# Designing a minibinder against TsaE

The target was tRNA threonylcarbamoyladenosine biosynthesis protein TsaE from unclassified Candidatus Dependentiae.

Target sequence: MMNKKIGLNELDSFIKNDFLSLLKKYKIFIFIGNLGAGKTTFISRLIDKCGIKEIVSSPTFNYVNIYQNSSGDVFYHFDLYRLDSLNSFLDMGFDEYLLQENSYCFIEWPEVIFALLKEKALIENICTVKFDYDLKNLEKRIISVNPLTALDQNFE

Starting binder sequence: DEKVDKIFDRMFERYIILVLEIQEKYEDFSDEEQGIIIRIIRETFQDQRPEFLEEIIESDSENFLEEIDEFMEELKEDILKKIEKELNQ

The two are predicted to dock like this:
């Protein structure tokens, strides 16, 4: 578990030195924070560090963008803000992306699928990334990174 | 900062539980209605969280975990009230 106060000029260094190693253990990353908190920028920089040189934007109307690096790793960037239900997620077949080998999912606005994400087969593969403002310096963010299983005992 | 870590972890834990409880309550509603419900949950949480976080982080309270739980329960009641108003129109 980690919390860091970072500004924009520290983001690449944080991703490289502290965050990228988490991809060895977790395949699904859910991003929590207000609109404009920096989630999409973080995901864009993370995907760039994974060997993707395309311009990365949030798929707000399309729900998912798919990228692949030269090593064959696949990156799914979800934005579920406009998705209305878990049933809609399942009807579109998006759950199939969560289980693929050599793949990573970065999910903005995950609330609509929390019931799916708490399932035993998935939860051990999930890391949460929370964005909050540093109240003493509003140009910085506090980024909190925790395994979702840290909350497992409270789901009963 | 250990206090700050505990605040964020507790709020997120309670937020997940709040979302799951409300989604279960309205699970038989249409997809369009569930979309309205999730929007209300997100917006109400985002509107009320900044002021509460500022207060709880700056306070010397030893009971901050209990204060977080109380805030989240009041938030849930506000959300349920907004849902009923929106969907009963």
């Amino acid at each position: 578990m980690m919390n860091k106060k970072i500004g924009l000029n520290e983001l690449d260094s944080f991703i490289k030195n502290d965050f990228l190693s988490l991809l060895k253990k977790y395949k699904i990353f859910i991003f929590i924070g207000n609109l404009g908190a920096g989630k999409t920028t973080f995901i864009s920089r993370l995907i760039d560090k994974c060997g993707i040189k395309e311009i990365v934007s949030s798929p707000t109307f399309n729900y998912v963008n798919i990228y692949q690096n030269s090593s064959g790793d696949v990156f799914y960037h979800f934005d579920l803000y406009r998705l209305d239900s878990l049933n809609s997620f399942l009807d579109m077949g998006f759950d199939e992306y969560l289980l693929q080998e050599n793949s990573y999912c970065f999910i903005e606005w995950p609330e609509v699928i929390f019931a799916l994400l708490k399932e035993k087969a998935l939860i051990e593969n999930i890391c949460t990334v929370k964005f909050d403002y540093d109240l003493k310096n509003l140009e910085k963010r506090i980024i909190s990174v925790n395994p979702l299983t840290a909350l497992d005992q409270n789901f009963e | 900062d250990e206090k700050v870590d505990k605040i964020f972890d507790r709020m997120f834990e309670r937020y997940i539980i709040l979302v799951l409880e409300i989604q279960e309550k309205y699970e038989d509603f249409s997809d369009e209605e569930q979309g309205i419900i999730i929007r209300i949950i997100r917006e109400t949480f985002q509107d009320q969280r900044p002021e509460f976080l500022e207060e709880i982080i700056e306070s010397d309270s030893e009971n901050f975990l209990e204060e977080i739980d109380e805030f989240m329960e009041e938030l849930k009641e506000d959300i349920l009230k907004k849902i009923e108003k929106e969907l009963n129109q």

All structures and binding effects below were computed and would need experimental confirmation.

## 1. Glu13 to Pro

The binder's Glu13 to Pro variant was predicted to bind as well as the starting sequence, which remained the template (the best design so far). Proline kept this first-helix position against target Leu151 and Asn154 but could not hydrogen-bond to Asn154, suggesting that the bond was dispensable.

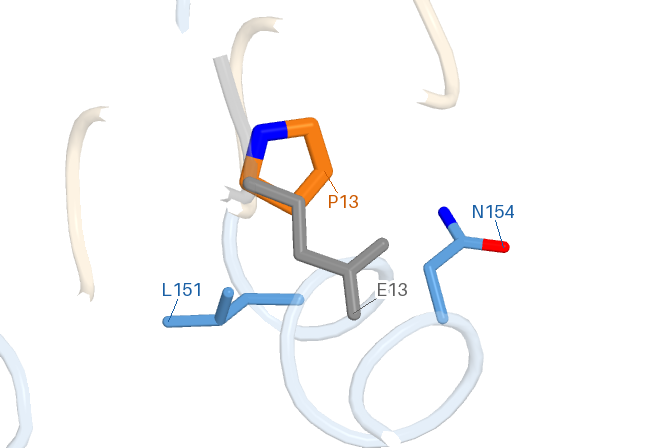
Glu13 to Pro beside target Leu151 and Asn154, with the old side chain gray, the new one orange and target residues blue. Only one of the repeated predictions is pictured each time, with dashes for its possible hydrogen bonds; the discussion ignores those that don't recur across predictions.

## 2. Glu32 to Ala and Arg49 to Gly

Relative to the template, predicted binding deteriorated, and the pair was dropped. Both positions lay in the second helix. Residue 32 only grazed target Asp84 in either form, whereas Gly49 lost arginine's salt bridge to target Asp132. That loss, or glycine's poor helix propensity, may have contributed.

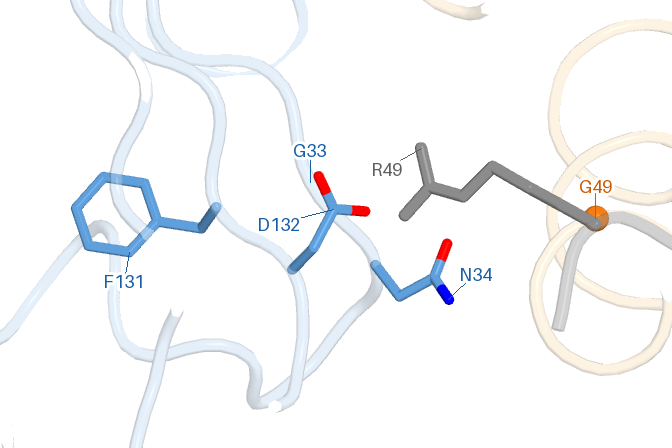
Arg49 to Gly near target Asn34 and Asp132.

## 3. Val4 to Gln and Arg49 to Lys

This variant was predicted to bind more tightly and became the template. Val4, early in the first helix, had scarcely reached target Ile142. The longer, polar glutamine lay against target Leu135 and Ile142 and hydrogen-bonded to Asp134 and the Leu135 backbone. Lys49 preserved the salt bridge to target Asp132, so Gln4 seemed the likelier source of the gain, although it was not tested alone.

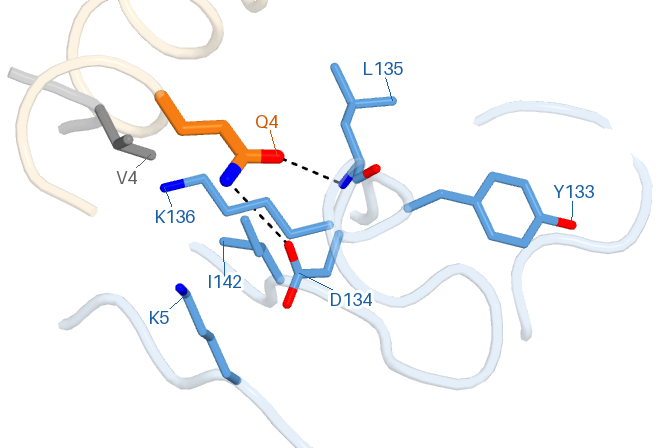
Val4 to Gln beside target Asp134, Leu135 and Ile142.

## 4. Val19 to Leu and Gly35 to Glu

These replacements sharply reduced predicted affinity and were discarded. Leu19, like valine, contacted target Glu111 and Phe114. In the second helix, Glu35 retained glycine's backbone hydrogen bond to target Asp84 but pressed a negative side chain against that acid. Repulsion was a plausible cause, though crowding by leucine could not be excluded.

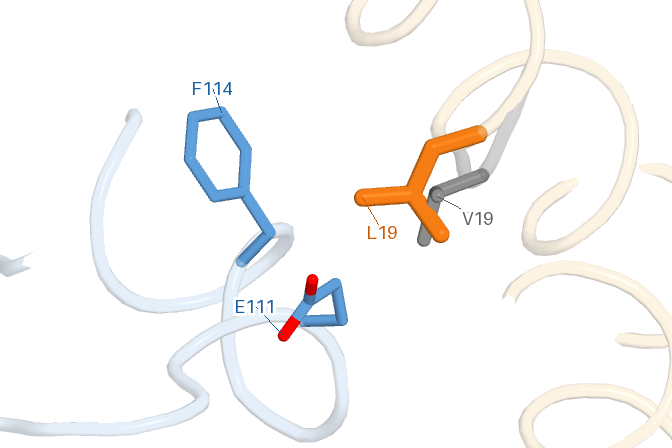
Val19 to Leu beside target Glu111 and Phe114.

## 5. Phe8 to Lys

The Lys8 variant was a comparable binder in the predictions, and the template stood. Phe8, in the first helix, had rested on target Asp132, Leu135 and Ile142; lysine kept only the Asp132 contact. The ring's nonpolar contacts were apparently not essential.

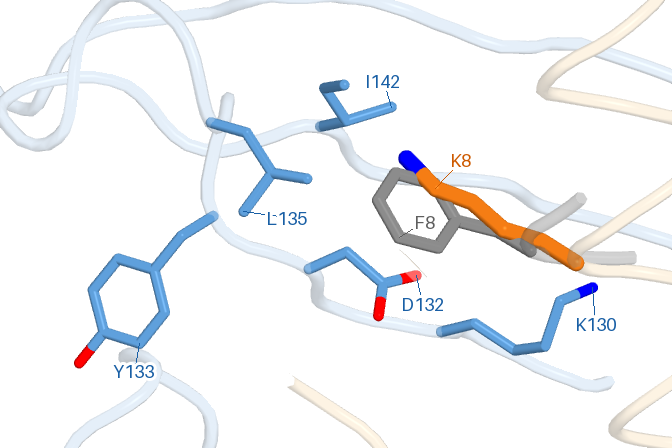
Phe8 to Lys near target Asp132, Leu135 and Ile142.

## 6. Asp5 to Tyr

Modelled binding improved with this replacement, which was carried forward. Asp5 had touched and hydrogen-bonded to target Asn3. Tyrosine gave up the bond but spanned target Asn3 and Ile142, probably covering more nonpolar surface. Further along the first helix, binder Asp9 exchanged its salt bridge to target Lys130 for hydrogen bonds to Asn3 and Ser144.

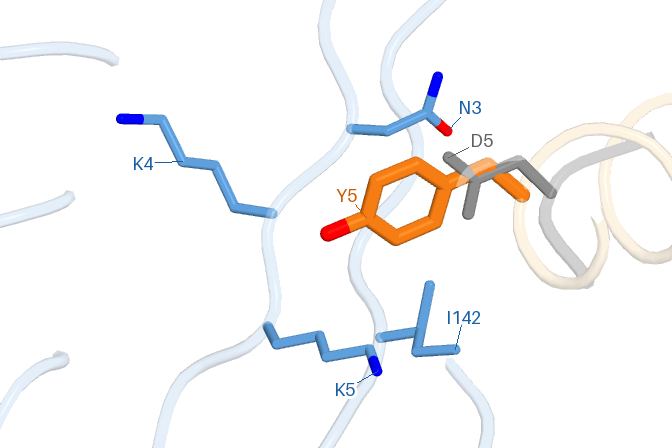
Asp5 to Tyr beside target Asn3 and Ile142.

## 7. Arg10 to Tyr

The Tyr10 variant was expected to bind about as tightly as the template and was not retained. Neither side chain at this first-helix position made lasting contact with the target, consistent with the lack of effect.

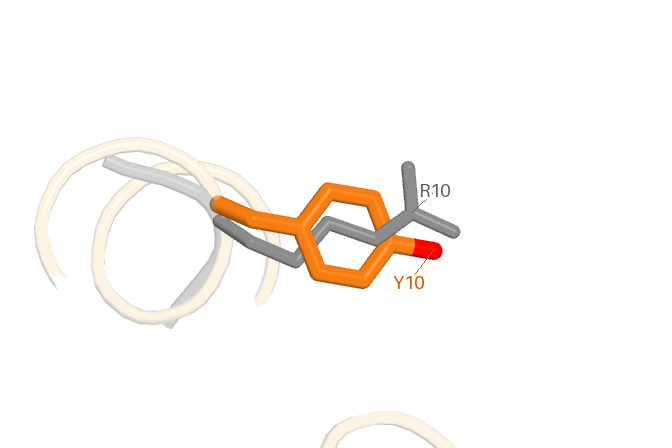
Arg10 to Tyr, with no target residue close enough to be drawn.

## 8. Lys6 to Arg and Phe8 to Tyr

The pair was neutral for predicted affinity, leaving the template unchanged. Residue 6 stayed clear of the target. Tyr8 preserved the ring's contacts with target Asp132 and Ile142 and added a hydrogen bond to the Tyr133 backbone, without evident benefit. Such a bond may merely replace one made with water.

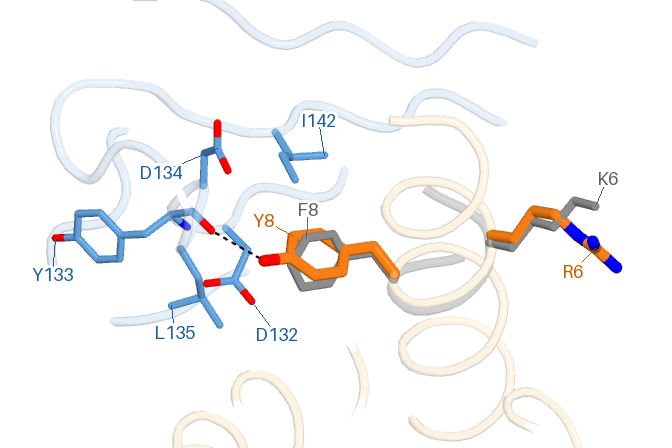
Lys6 to Arg and Phe8 to Tyr, with target Asp132, Tyr133 and Ile142.

## 9. Asp1 to Gln and Ile38 to Asp

The variant was a worse predicted binder than the template and was set aside. The terminal residue only brushed target Lys5 before and after. In the second helix, Ile38 had lain against target Glu111, whereas aspartate touched Val112 instead, and binder Arg42 lost its hydrogen bond to the target Trp109 backbone. A carboxylate was probably ill suited to this acidic and nonpolar patch.

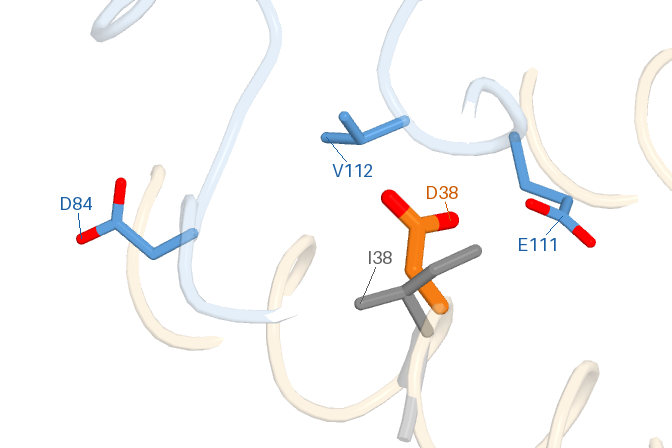
Ile38 to Asp near target Asp84, Glu111 and Val112.

## 10. Asp1 to Ala and Gln34 to Arg

Computed binding weakened, and neither replacement was kept. Ala1 lost the marginal contact with target Lys5. Gln34, in the second helix, had sat against target Ser85, but arginine only skimmed Asp84, Ser85 and Asn87. Its positive charge found no salt bridge, and the looser fit may have been the cost.

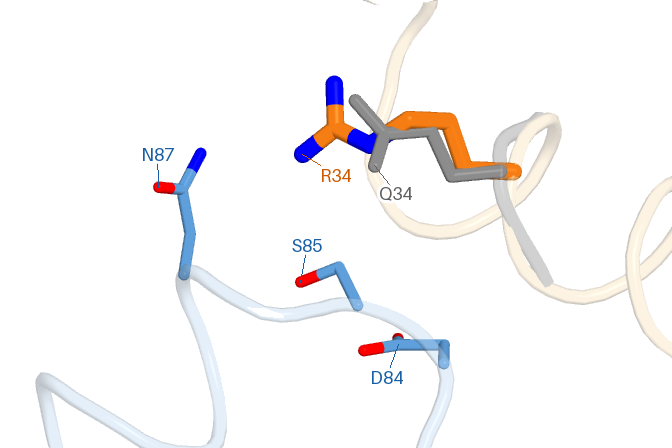
Gln34 to Arg near target Asp84, Ser85 and Asn87.

## 11. Arg42 to Gln and Leu53 to Phe

This variant was predicted to bind less tightly, so the template was retained. Arg42 had formed a salt bridge to target Glu111 and hydrogen bonds to the Tyr81 and Trp109 backbones. The shorter, neutral glutamine still touched Trp109 and hydrogen-bonded to Glu111, but lost that network. Residue 53, also in the second helix, contacted target Leu135 in both forms, making position 42 the likelier cause.

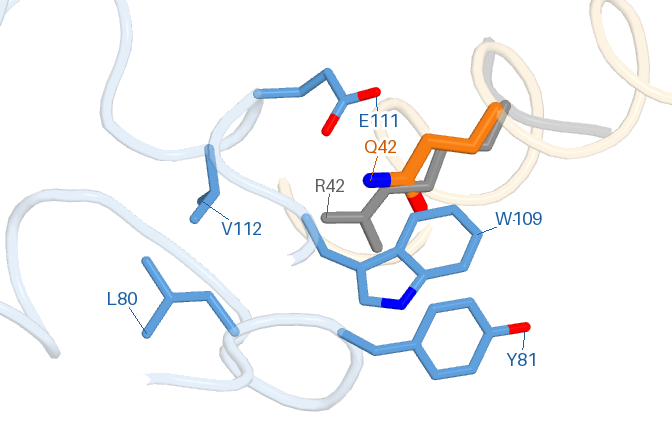
Arg42 to Gln beside target Tyr81, Trp109 and Glu111.

## 12. Ile16 to Val and Glu62 to Lys

The replacements enhanced predicted affinity and entered the template together. In the first helix, the smaller Val16 kept contact with target Phe114 and Leu151 while trading Ile32 for Phe155. Binder Asp9 regained its salt bridge to target Lys130, and binder Phe12 again met target Thr128, suggesting a small reseating of the helix. Loop residue 62 had no lasting target contact in either form, but an effect of its charge reversal remained possible.

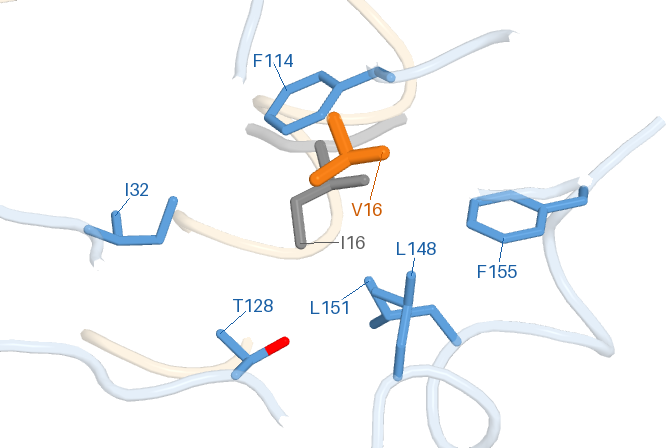
Ile16 to Val among target Ile32, Phe114, Leu151 and Phe155.

## 13. Tyr15 to Asp and Glu21 to Met

The variant was a far worse predicted binder and was rejected. No reliable bound arrangement emerged, so its contacts were unknown. Of these first-helix residues, Glu21 had not engaged the target, while Tyr15 had touched and hydrogen-bonded to target Glu111. Aspartate would remove the ring and bring like charges together, a possible explanation.

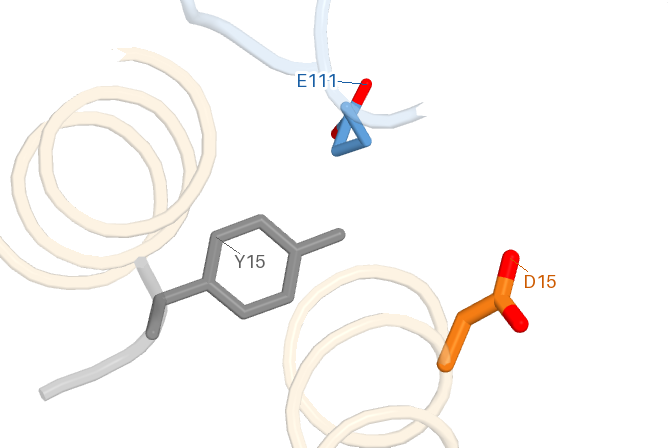
Tyr15 to Asp near target Glu111, with the variant laid onto the earlier design's pose.

## 14. Phe12 to Lys

Predicted binding fell steeply, and the template was kept. Phe12 had nestled among target Ile32, Thr128, Lys130 and Leu151. The lysine variant could not be placed on the target with confidence, plausibly because it put a charge into a largely nonpolar site bordered by another lysine.

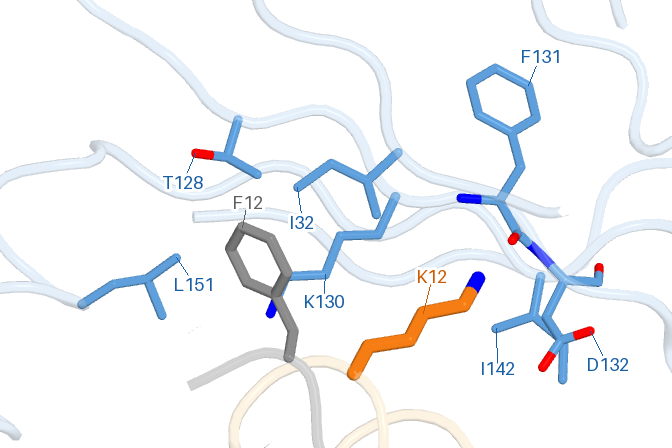
Phe12 to Lys among target Ile32, Thr128, Lys130 and Leu151.

## 15. Phe12 to Asp

The Asp12 variant was predicted to bind far less tightly and was not adopted. Aspartate touched target Lys130 but lost Ile32, Thr128 and Leu151, and sat near the like-charged Asp132. Since both charges fared badly here, the site probably depended on a large hydrophobic side chain.

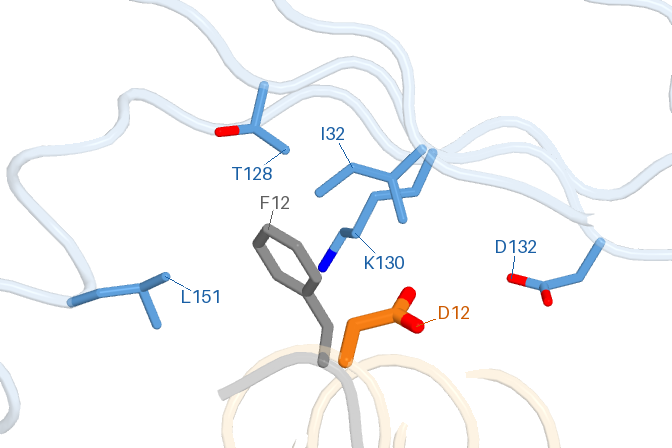
Phe12 to Asp among target Ile32, Lys130, Asp132 and Leu151.

## Overall outcome

Design 12 was the best, combining Gln4, Tyr5, Val16, Lys49 and Lys62. It had a confidently modelled interface and was predicted to bind far better than the starting sequence.

Final binder sequence: DEKQYKIFDRMFERYVILVLEIQEKYEDFSDEEQGIIIRIIRETFQDQKPEFLEEIIESDSKNFLEEIDEFMEELKEDILKKIEKELNQ

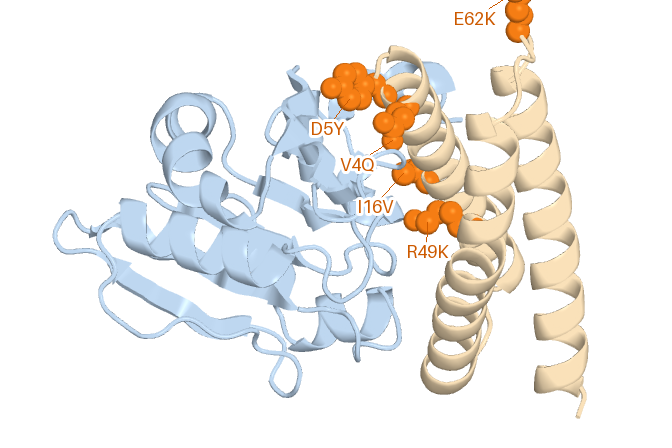
The final complex, with the target pale blue, the binder pale orange and side chains that differ from the start as orange spheres.

## What the predictions favored

In the binder's first helix, the predictions favored an aromatic Phe12 against target Ile32 and Leu151, with compact nonpolar Val16 and Val19 against target Phe114. Gln4 supplied hydrogen bonds to the target's Asp134–Leu135 loop, and Tyr5 covered target Ile142. Binder positions 6, 8, 10 and 13 tolerated the replacements tried.

Around target Glu111, the favored binder residues were aromatic Tyr15, nonpolar Ile38 and long, positive Arg42. Gln34 and Gly35 suited the target's Asp84–Ser85 loop. Position 49 fared better as a basic residue than as glycine, although its salt bridge was absent from the final model.

The clearest thing to avoid was a charge at binder position 12. Acidic side chains at 15, 35 and 38, near the target's own acids, also appeared unfavorable, though each was tested only alongside another replacement.